The starting design is an 81-residue minibinder against a Bacteroides type II toxin-antitoxin system toxin of the RelE/ParE family. All structures and outcomes here are model predictions, so experiments could show something different.

Target sequence: MVKNISYTAEFTAEFKRLKKKYRSLEDDFLQLLKSLSENPIQGNSLPLQMRKVRMGIKSKGKGTRGGARVIIRYSIVDDILRFIYIYDKSEMGNVSTDFLSAILKEVDN

Starting binder sequence: MRFATAEEVRAKLEERLRESGDTVPWSAAISVRYPRPGGRPIITITPPSEADGEEQDAIARLVVRAMLLDADDLSEYAPAE

In silico complex, binder last:
Amino acid sequence: MVKNISYTAEFTAEFKRLKKKYRSLEDDFLQLLKSLSENPIQGNSLPLQMRKVRMGIKSKGKGTRGGARVIIRYSIVDDILRFIYIYDKSEMGNVSTDFLSAILKEVDN
Amino acid sequence: MRFATAEEVRAKLEERLRESGDTVPWSAAISVRYPRPGGRPIITITPPSEADGEEQDAIARLVVRAMLLDADDLSEYAPAE
Repeated sequence: MVKNISYTAEFTAEFKRLKKKYRSLEDDFLQLLKSLSENPIQGNSLPLQMRKVRMGIKSKGKGTRGGARVIIRYSIVDDILRFIYIYDKSEMGNVSTDFLSAILKEVDN
Repeated sequence: MRFATAEEVRAKLEERLRESGDTVPWSAAISVRYPRPGGRPIITITPPSEADGEEQDAIARLVVRAMLLDADDLSEYAPAE
């Protein structure tokens, strides 16, 4: 298990919004969080030591959806798993590095 | 008071987590810091160094509860925009 778990205000705002949209979101994230706590090196690499991890959304939808994408940053030195942002793939195809960099300015320091 | 101190945020968050009624292993530490004045706080949860499967589940639930409460508790400090 990682030694530290951190999250941004942007992550919590989007998480709460998506939870209102998808009643399974809390359980879906709980499963992902446990997986990342044991192995924080998952998903696709992004700049600035971030990673994009796929998360299924098990709500009342029929058929397979893209689910959500969770942006994390893992610091090996401090053993900190940071949740940077979450977005619904069906609302948003991708997130820009500039947007994520702005969030990281709030985290770094 | 628009800018609560880190300890005020930590204490409020801990209070709200206890009120949620979930079984929480309070061996996990909650820390709060402000990376810049007037900004939003960064909340870090530090699990105990050893945790069995049941304790790991409880810690994961603690993290989720903290995230859900964070949006409500943010009204006590000046969220940007």

The binder's third strand runs along the target's N-terminal strand, with binder I45 pairing backbone to backbone with target I5. The binder's second helix lays V63, V64, M67 and L68 on a hydrophobic surface that includes target I5, Y7, F15, F29 and L33. Around it, binder D57, R65 and D72 form salt bridges with target K34, E26 and K16, while binder R33, P35 and R36 reach the target's C-terminus.

Each candidate makes replacements in the reference, the best design so far, and is compared with it.

## Candidate 1: I43V

Within the binder, I43V greatly increases predicted affinity for the target. This third-strand residue keeps its hydrogen bond to target S6 and its packing on Y7, and adds a backbone pairing with Y7. Binder M67 also reaches target F83. Valine is shorter but still suits a strand, and may let the two backbones settle closer. V43 enters the reference.

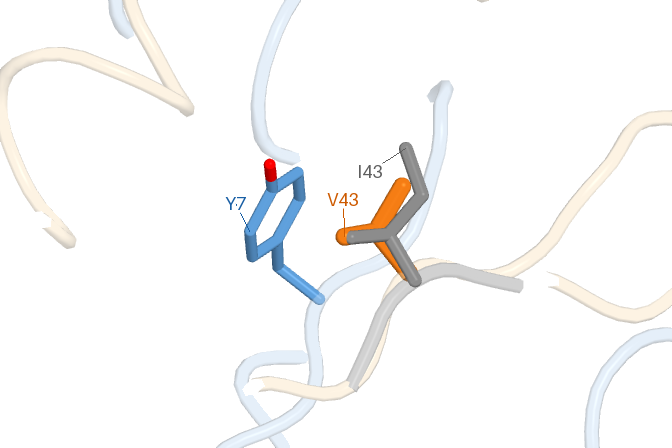
I43V beside target Y7, with the old side chain in gray, the new one in orange and target residues in blue. These views use one predicted model apiece and draw its polar contacts as dashes; the text counts only contacts that most of the models share.

## Candidate 2: V63L

Predicted affinity for the V63L variant goes down sharply. In the second helix, leucine keeps valine's contacts with target I5 and L33 and also touches Y7, but binder V43 loses its hydrogen bond to target S6. Leucine's longer reach may crowd the strand pairing. V63 stays.

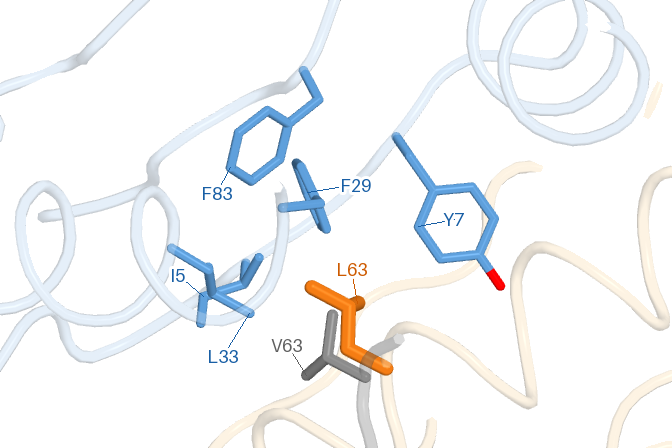
V63L with target I5, Y7, F29, L33 and F83.

## Candidate 3: R33E, I42D, I59W

Following R33E, I42D and I59W, the binder is predicted to bind much more weakly. In the second strand, E33 removes a like charge near target R82 but gives up arginine's hydrogen bond to the V107 backbone. Binder D42 trades packing on target T8 for a hydrogen bond to S6 and a salt bridge with R82. Binder W59 loses isoleucine's contact with target M1, and binder V43 no longer pairs with target Y7. The new polar contacts seem not to repay these losses, and the set is dropped.

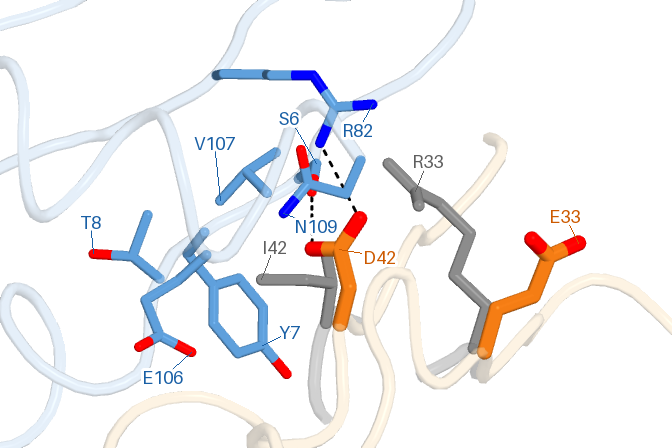
I42D and R33E with target S6, T8, R82 and V107.

## Candidate 4: R33I, I45A, A71V

In the model, R33I, I45A and A71V together seem to hurt binding badly. No reliable pose emerges, so the new contacts are unknown. Isoleucine cannot make binder R33's side-chain hydrogen bond to target V107, and alanine removes hydrophobic bulk where the binder pairs with target I5. Binder A71 has no stable contact to lose. The cause is unresolved, and the reference stands.

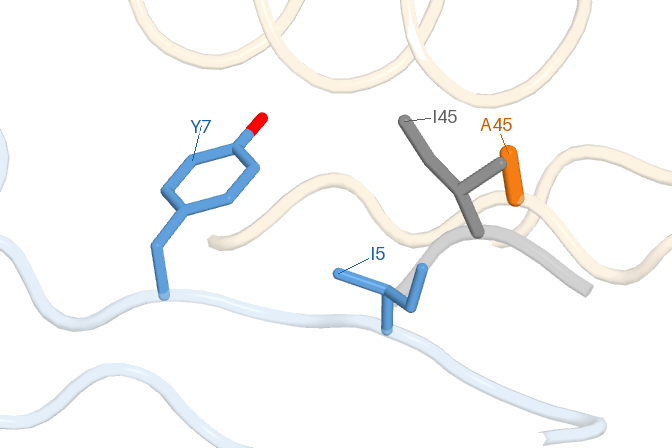
I45A with target I5 and Y7.

## Candidate 5: G39K, M67K, A71L

G39K, M67K and A71L likely disfavor complex formation strongly, with no dependable pose predicted. In the reference, binder G39 only grazes target E106 and A71 makes no lasting contact, whereas M67 nestles among target Y7, F11, T12, F15, F29 and F83. Burying a charge in that aromatic pocket is a plausible cause, though M67K is not tested alone. None is kept.

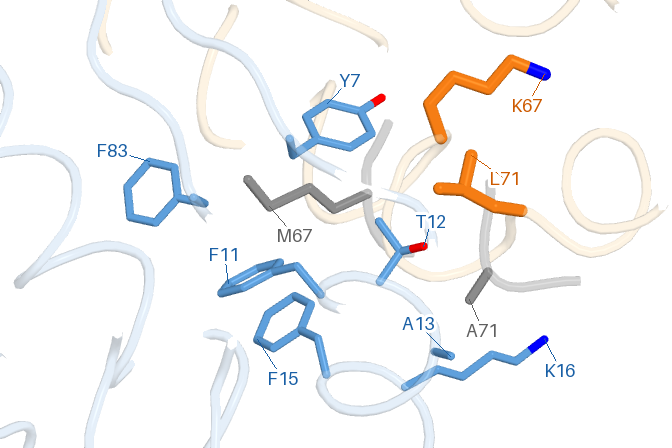
M67K and A71L laid onto the reference pose, with target Y7, F11, F15, K16 and F83.

## Candidate 6: I45F

The I45F change leaves the binder's predicted affinity about the same. Phenylalanine preserves the backbone pairing with target I5 and adds packing on Y7. The site appears to accommodate a larger hydrophobic side chain without rewarding it, and I45 remains.

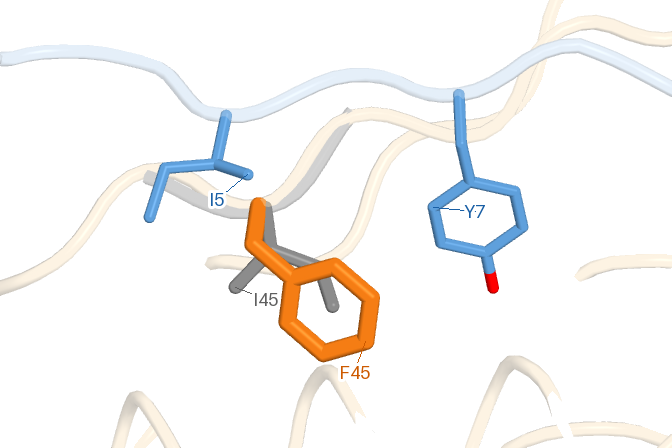
I45F with target I5 and Y7.

## Candidate 7: R36M, A66S, D70E

Predicted affinity for the R36M, A66S, D70E variant goes down. Binder M36 packs on target E106 and N109 but cannot keep arginine's salt bridge to E106. Binder positions 66 and 70, previously in marginal contact, engage more: S66 hydrogen-bonds to target Y7, and E70 packs on Y7 and bonds to T12. However, binder L74 leaves target Y7 and A9. The lost bridge and packing may outweigh the gains, and the reference is unchanged.

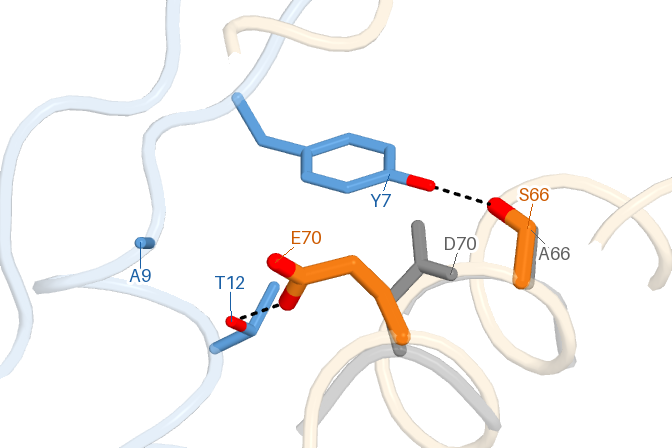
D70E and A66S with target Y7, A9 and T12.

## Candidate 8: R40Y, A60Q, R65Y

With R40Y, A60Q and R65Y, the binder is expected to bind far more weakly. Binder R40's contact with target A9 and salt bridge with E10 disappear, as does R65's slight touch on target E26. Neither tyrosine finds a steady partner. Binder Q60 packs on target L33 and K34 as alanine does, while V43 loses its bond to target S6. Removing positive charge near two target glutamates may contribute. All three are discarded.

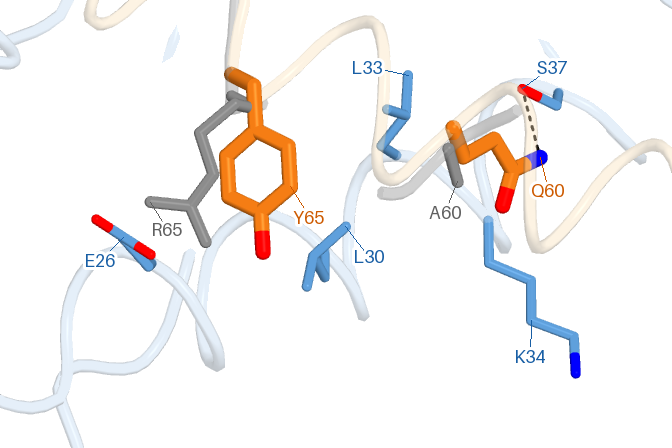
A60Q and R65Y with target E26, L30, L33, K34 and S37.

## Candidate 9: P47I, A60L

P47I and A60L seem to help binding in the model. Just past the third strand, binder I47 keeps the contact with target M1 and adds a backbone pairing with K3, plausibly because isoleucine has the amide hydrogen that proline lacks. Binder L60 extends alanine's packing on target L33 and K34 to S37. The gain, which could come from either, survives the loss of binder D57's salt bridge to target K34. Both join the reference.

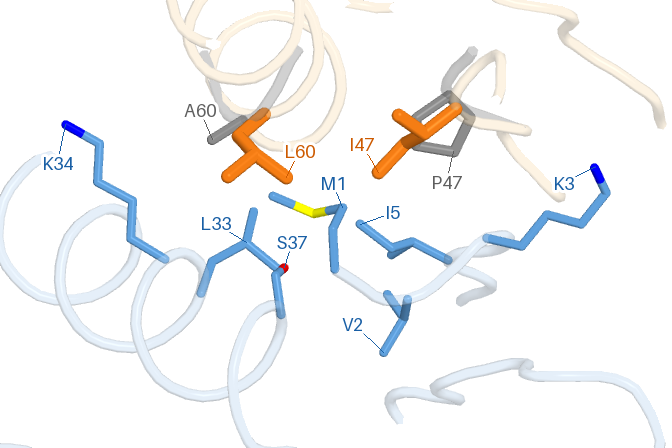
A60L and P47I with target M1, K3, L33, K34 and S37.

## Candidate 10: L60Y, R61E

L60Y with R61E is predicted to disfavor complex formation. Binder Y60 adds target I5 to leucine's contacts. Binder E61 still packs on target L30 and removes a like charge near K34, whose bridge to binder D57 returns. These changes look helpful, so the contacts explain little, apart from binder L74 slipping off target Y7 and A9. Neither replacement is kept.

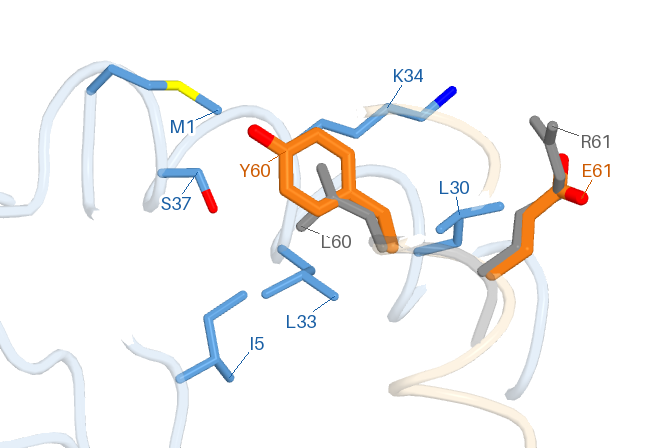
L60Y and R61E with target I5, L30, L33, K34 and S37.

## Candidate 11: A66Y, L68T, L74N

Within the second helix, A66Y, L68T and L74N greatly decrease predicted affinity. Binder Y66 packs on target Y7, which alanine only brushes. Binder T68 retains leucine's contacts with target F15, K19 and E26 and adds a hydrogen bond to E26, but N74 loses the packing on target Y7 and A9. Exchanging two leucines for polar residues probably thins the hydrophobic face. The reference holds.

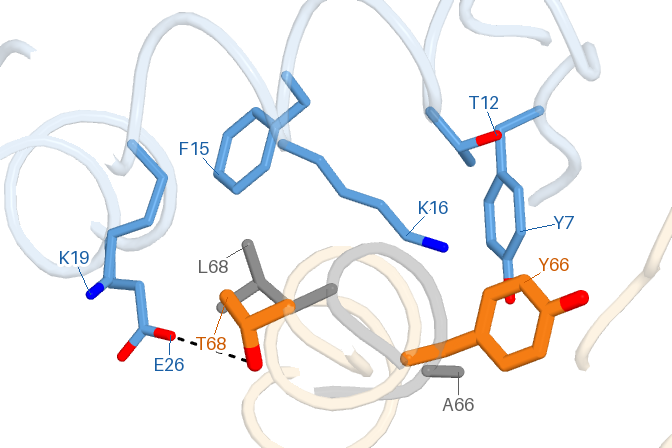
L68T and A66Y with target Y7, F15, K19 and E26.

## Candidate 12: I45S, R61N

Predicted affinity for the I45S, R61N variant drops steeply. Binder S45 still pairs with target I5, and N61 stays on target L30 without arginine's like charge near K34. Yet binder V64, M67 and L74 lose contact with target F15, F83 and Y7, respectively. Together with the alanine and phenylalanine candidates, this suggests that position 45 needs hydrophobic bulk, although neither small residue is tested alone. The pair is dropped.

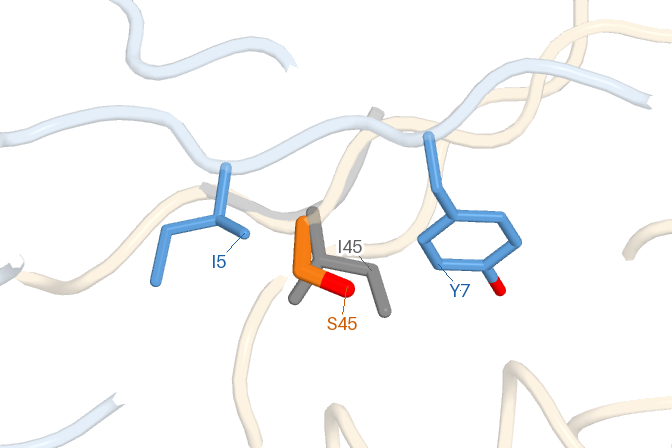
I45S with target I5 and Y7.

## Candidate 13: I45V, A66T, D70Y

Following I45V, A66T and D70Y, the binder is predicted to bind more strongly. Binder V45 stays hydrophobic and paired with target I5. Binder T66 turns a glancing contact with target Y7 into hydrogen bonds, and Y70 swaps aspartate's bond to Y7 for packing across target Y7, A9 and T12. Binder D57 regains its bridge to target K34, though V43 loses its backbone pairing with target Y7. Serine at 66 makes similar bonds in a weaker candidate, so the tyrosine's broad packing may matter, but the credit is shared. All three are carried forward.

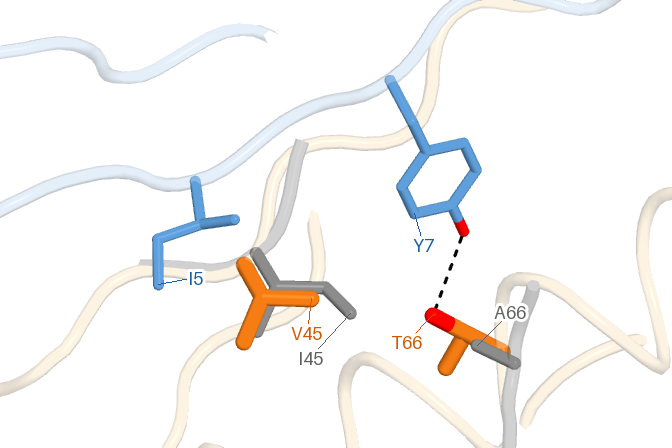
I45V and A66T with target I5 and Y7.

## Candidate 14: E14L, T23E

E14L and T23E seem not to matter much for predicted binding. These binder positions, in the first helix and a loop, make no steady target contact before or after, which fits the result. Neither is adopted.

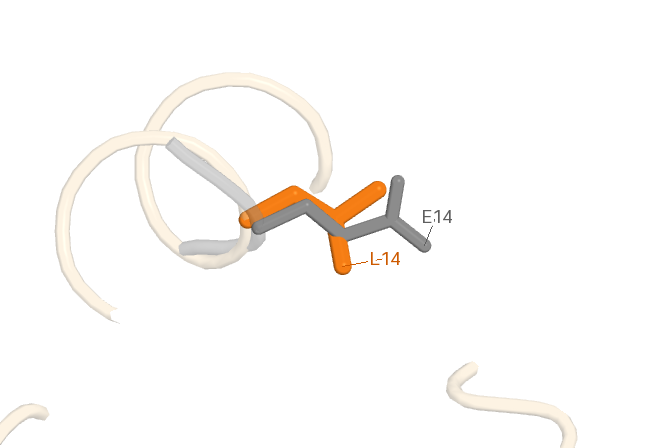
E14L, with no target residue close enough to draw.

## Candidate 15: V64I

V64I likely leaves complex formation largely unaffected in the model. Isoleucine adds target F15, L30 and L33 to valine's contacts with E26 and F29. Meanwhile binder R65 loses its salt bridge to target E26, and contacts with the target's C-terminus loosen. Gains and losses may cancel, and V64 stays.

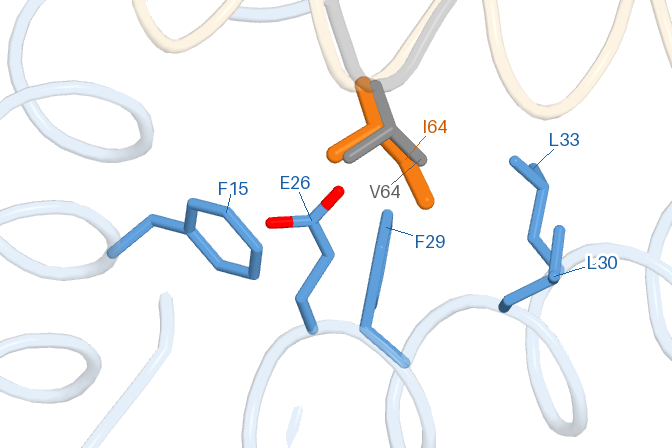
V64I with target F15, E26, F29, L30 and L33.

## Candidate 16: W26E, V63I, V64I

Together, W26E, V63I and V64I hardly alter the binder's predicted affinity. Binder loop position 26 has no stable target contact either way, and I64 again broadens its packing. Binder I63 touches target I5 and L33 just as valine does. Unlike leucine, isoleucine shares valine's branching near the backbone, which may explain why it fits. The reference is retained.

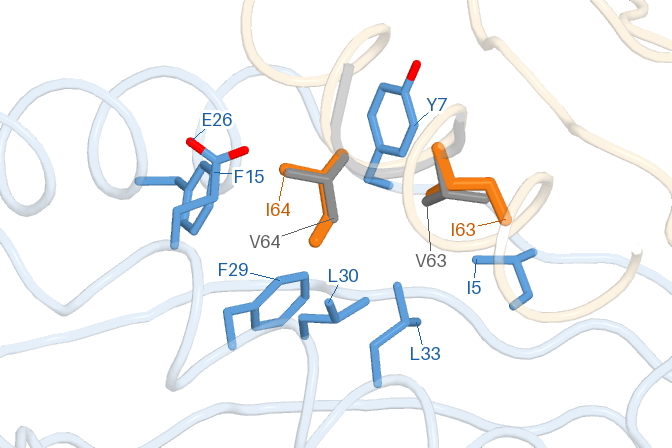
V64I and V63I with target I5, F15, F29, L30 and L33.

## Candidate 17: R10K, G39A, V63I

Predicted affinity for the R10K, G39A, V63I variant stays about the same. Binder positions 10 and 39 remain without steady contacts, and I63 again matches valine on target I5 and L33. Binder R36 gains hydrogen bonds to the backbone of target K105 and E106, while binder R33 loses its bond to target V107, apparently an even trade. None is carried forward.

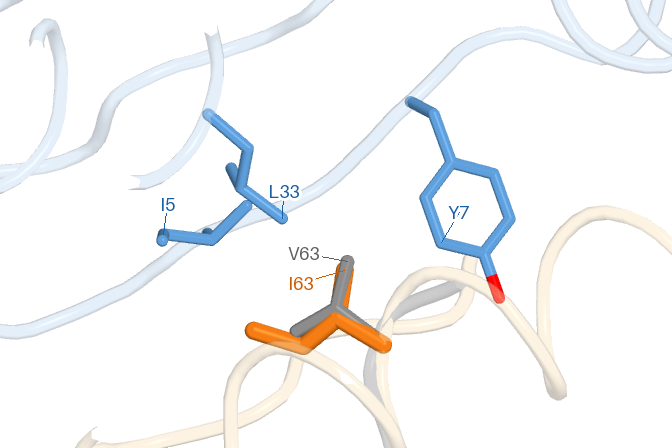
V63I with target I5, Y7 and L33.

## The resulting design

Candidate 13 is the best overall, carrying I43V, I45V, P47I, A60L, A66T and D70Y. Its interface is modelled with confidence, and it is predicted to bind far better than the starting design.

Final binder sequence: MRFATAEEVRAKLEERLRESGDTVPWSAAISVRYPRPGGRPIVTVTIPSEADGEEQDAILRLVVRTMLLYADDLSEYAPAE

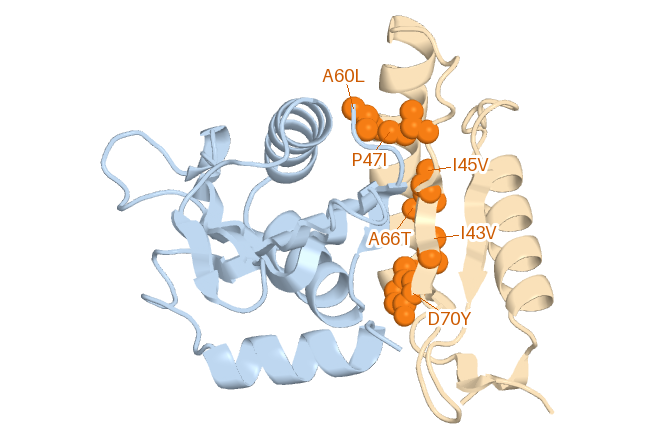
The final complex, with the target in pale blue, the binder in pale orange and side chains that differ from the start as orange spheres.

## What the target wants

The predictions favor a binder strand paired along target K3 to Y7, with valine at 43 and a hydrophobic residue at least as large as valine at 45. Isoleucine at 47 extends that pairing.

On the binder's helix, they favor hydrophobic cover: valine or isoleucine at 63 and 64, M67 in the target's aromatic pocket and L68 on target F15. Binder L60 against target L33, and T66 and Y70 around target Y7, each belong to a favorable combination. At the rim, the best design keeps binder R33, R36 and R40, along with salt bridges to target K16, E26 and K34.

The clearest thing to avoid is leucine at binder position 63. With less certainty, since they come in combinations, the predictions also disfavor a charge at 67, small residues at 45, polar residues at 68 and 74, and removal of those rim arginines. Extra contacts alone do not ensure a predicted gain, especially when strand pairing or hydrophobic packing suffers elsewhere.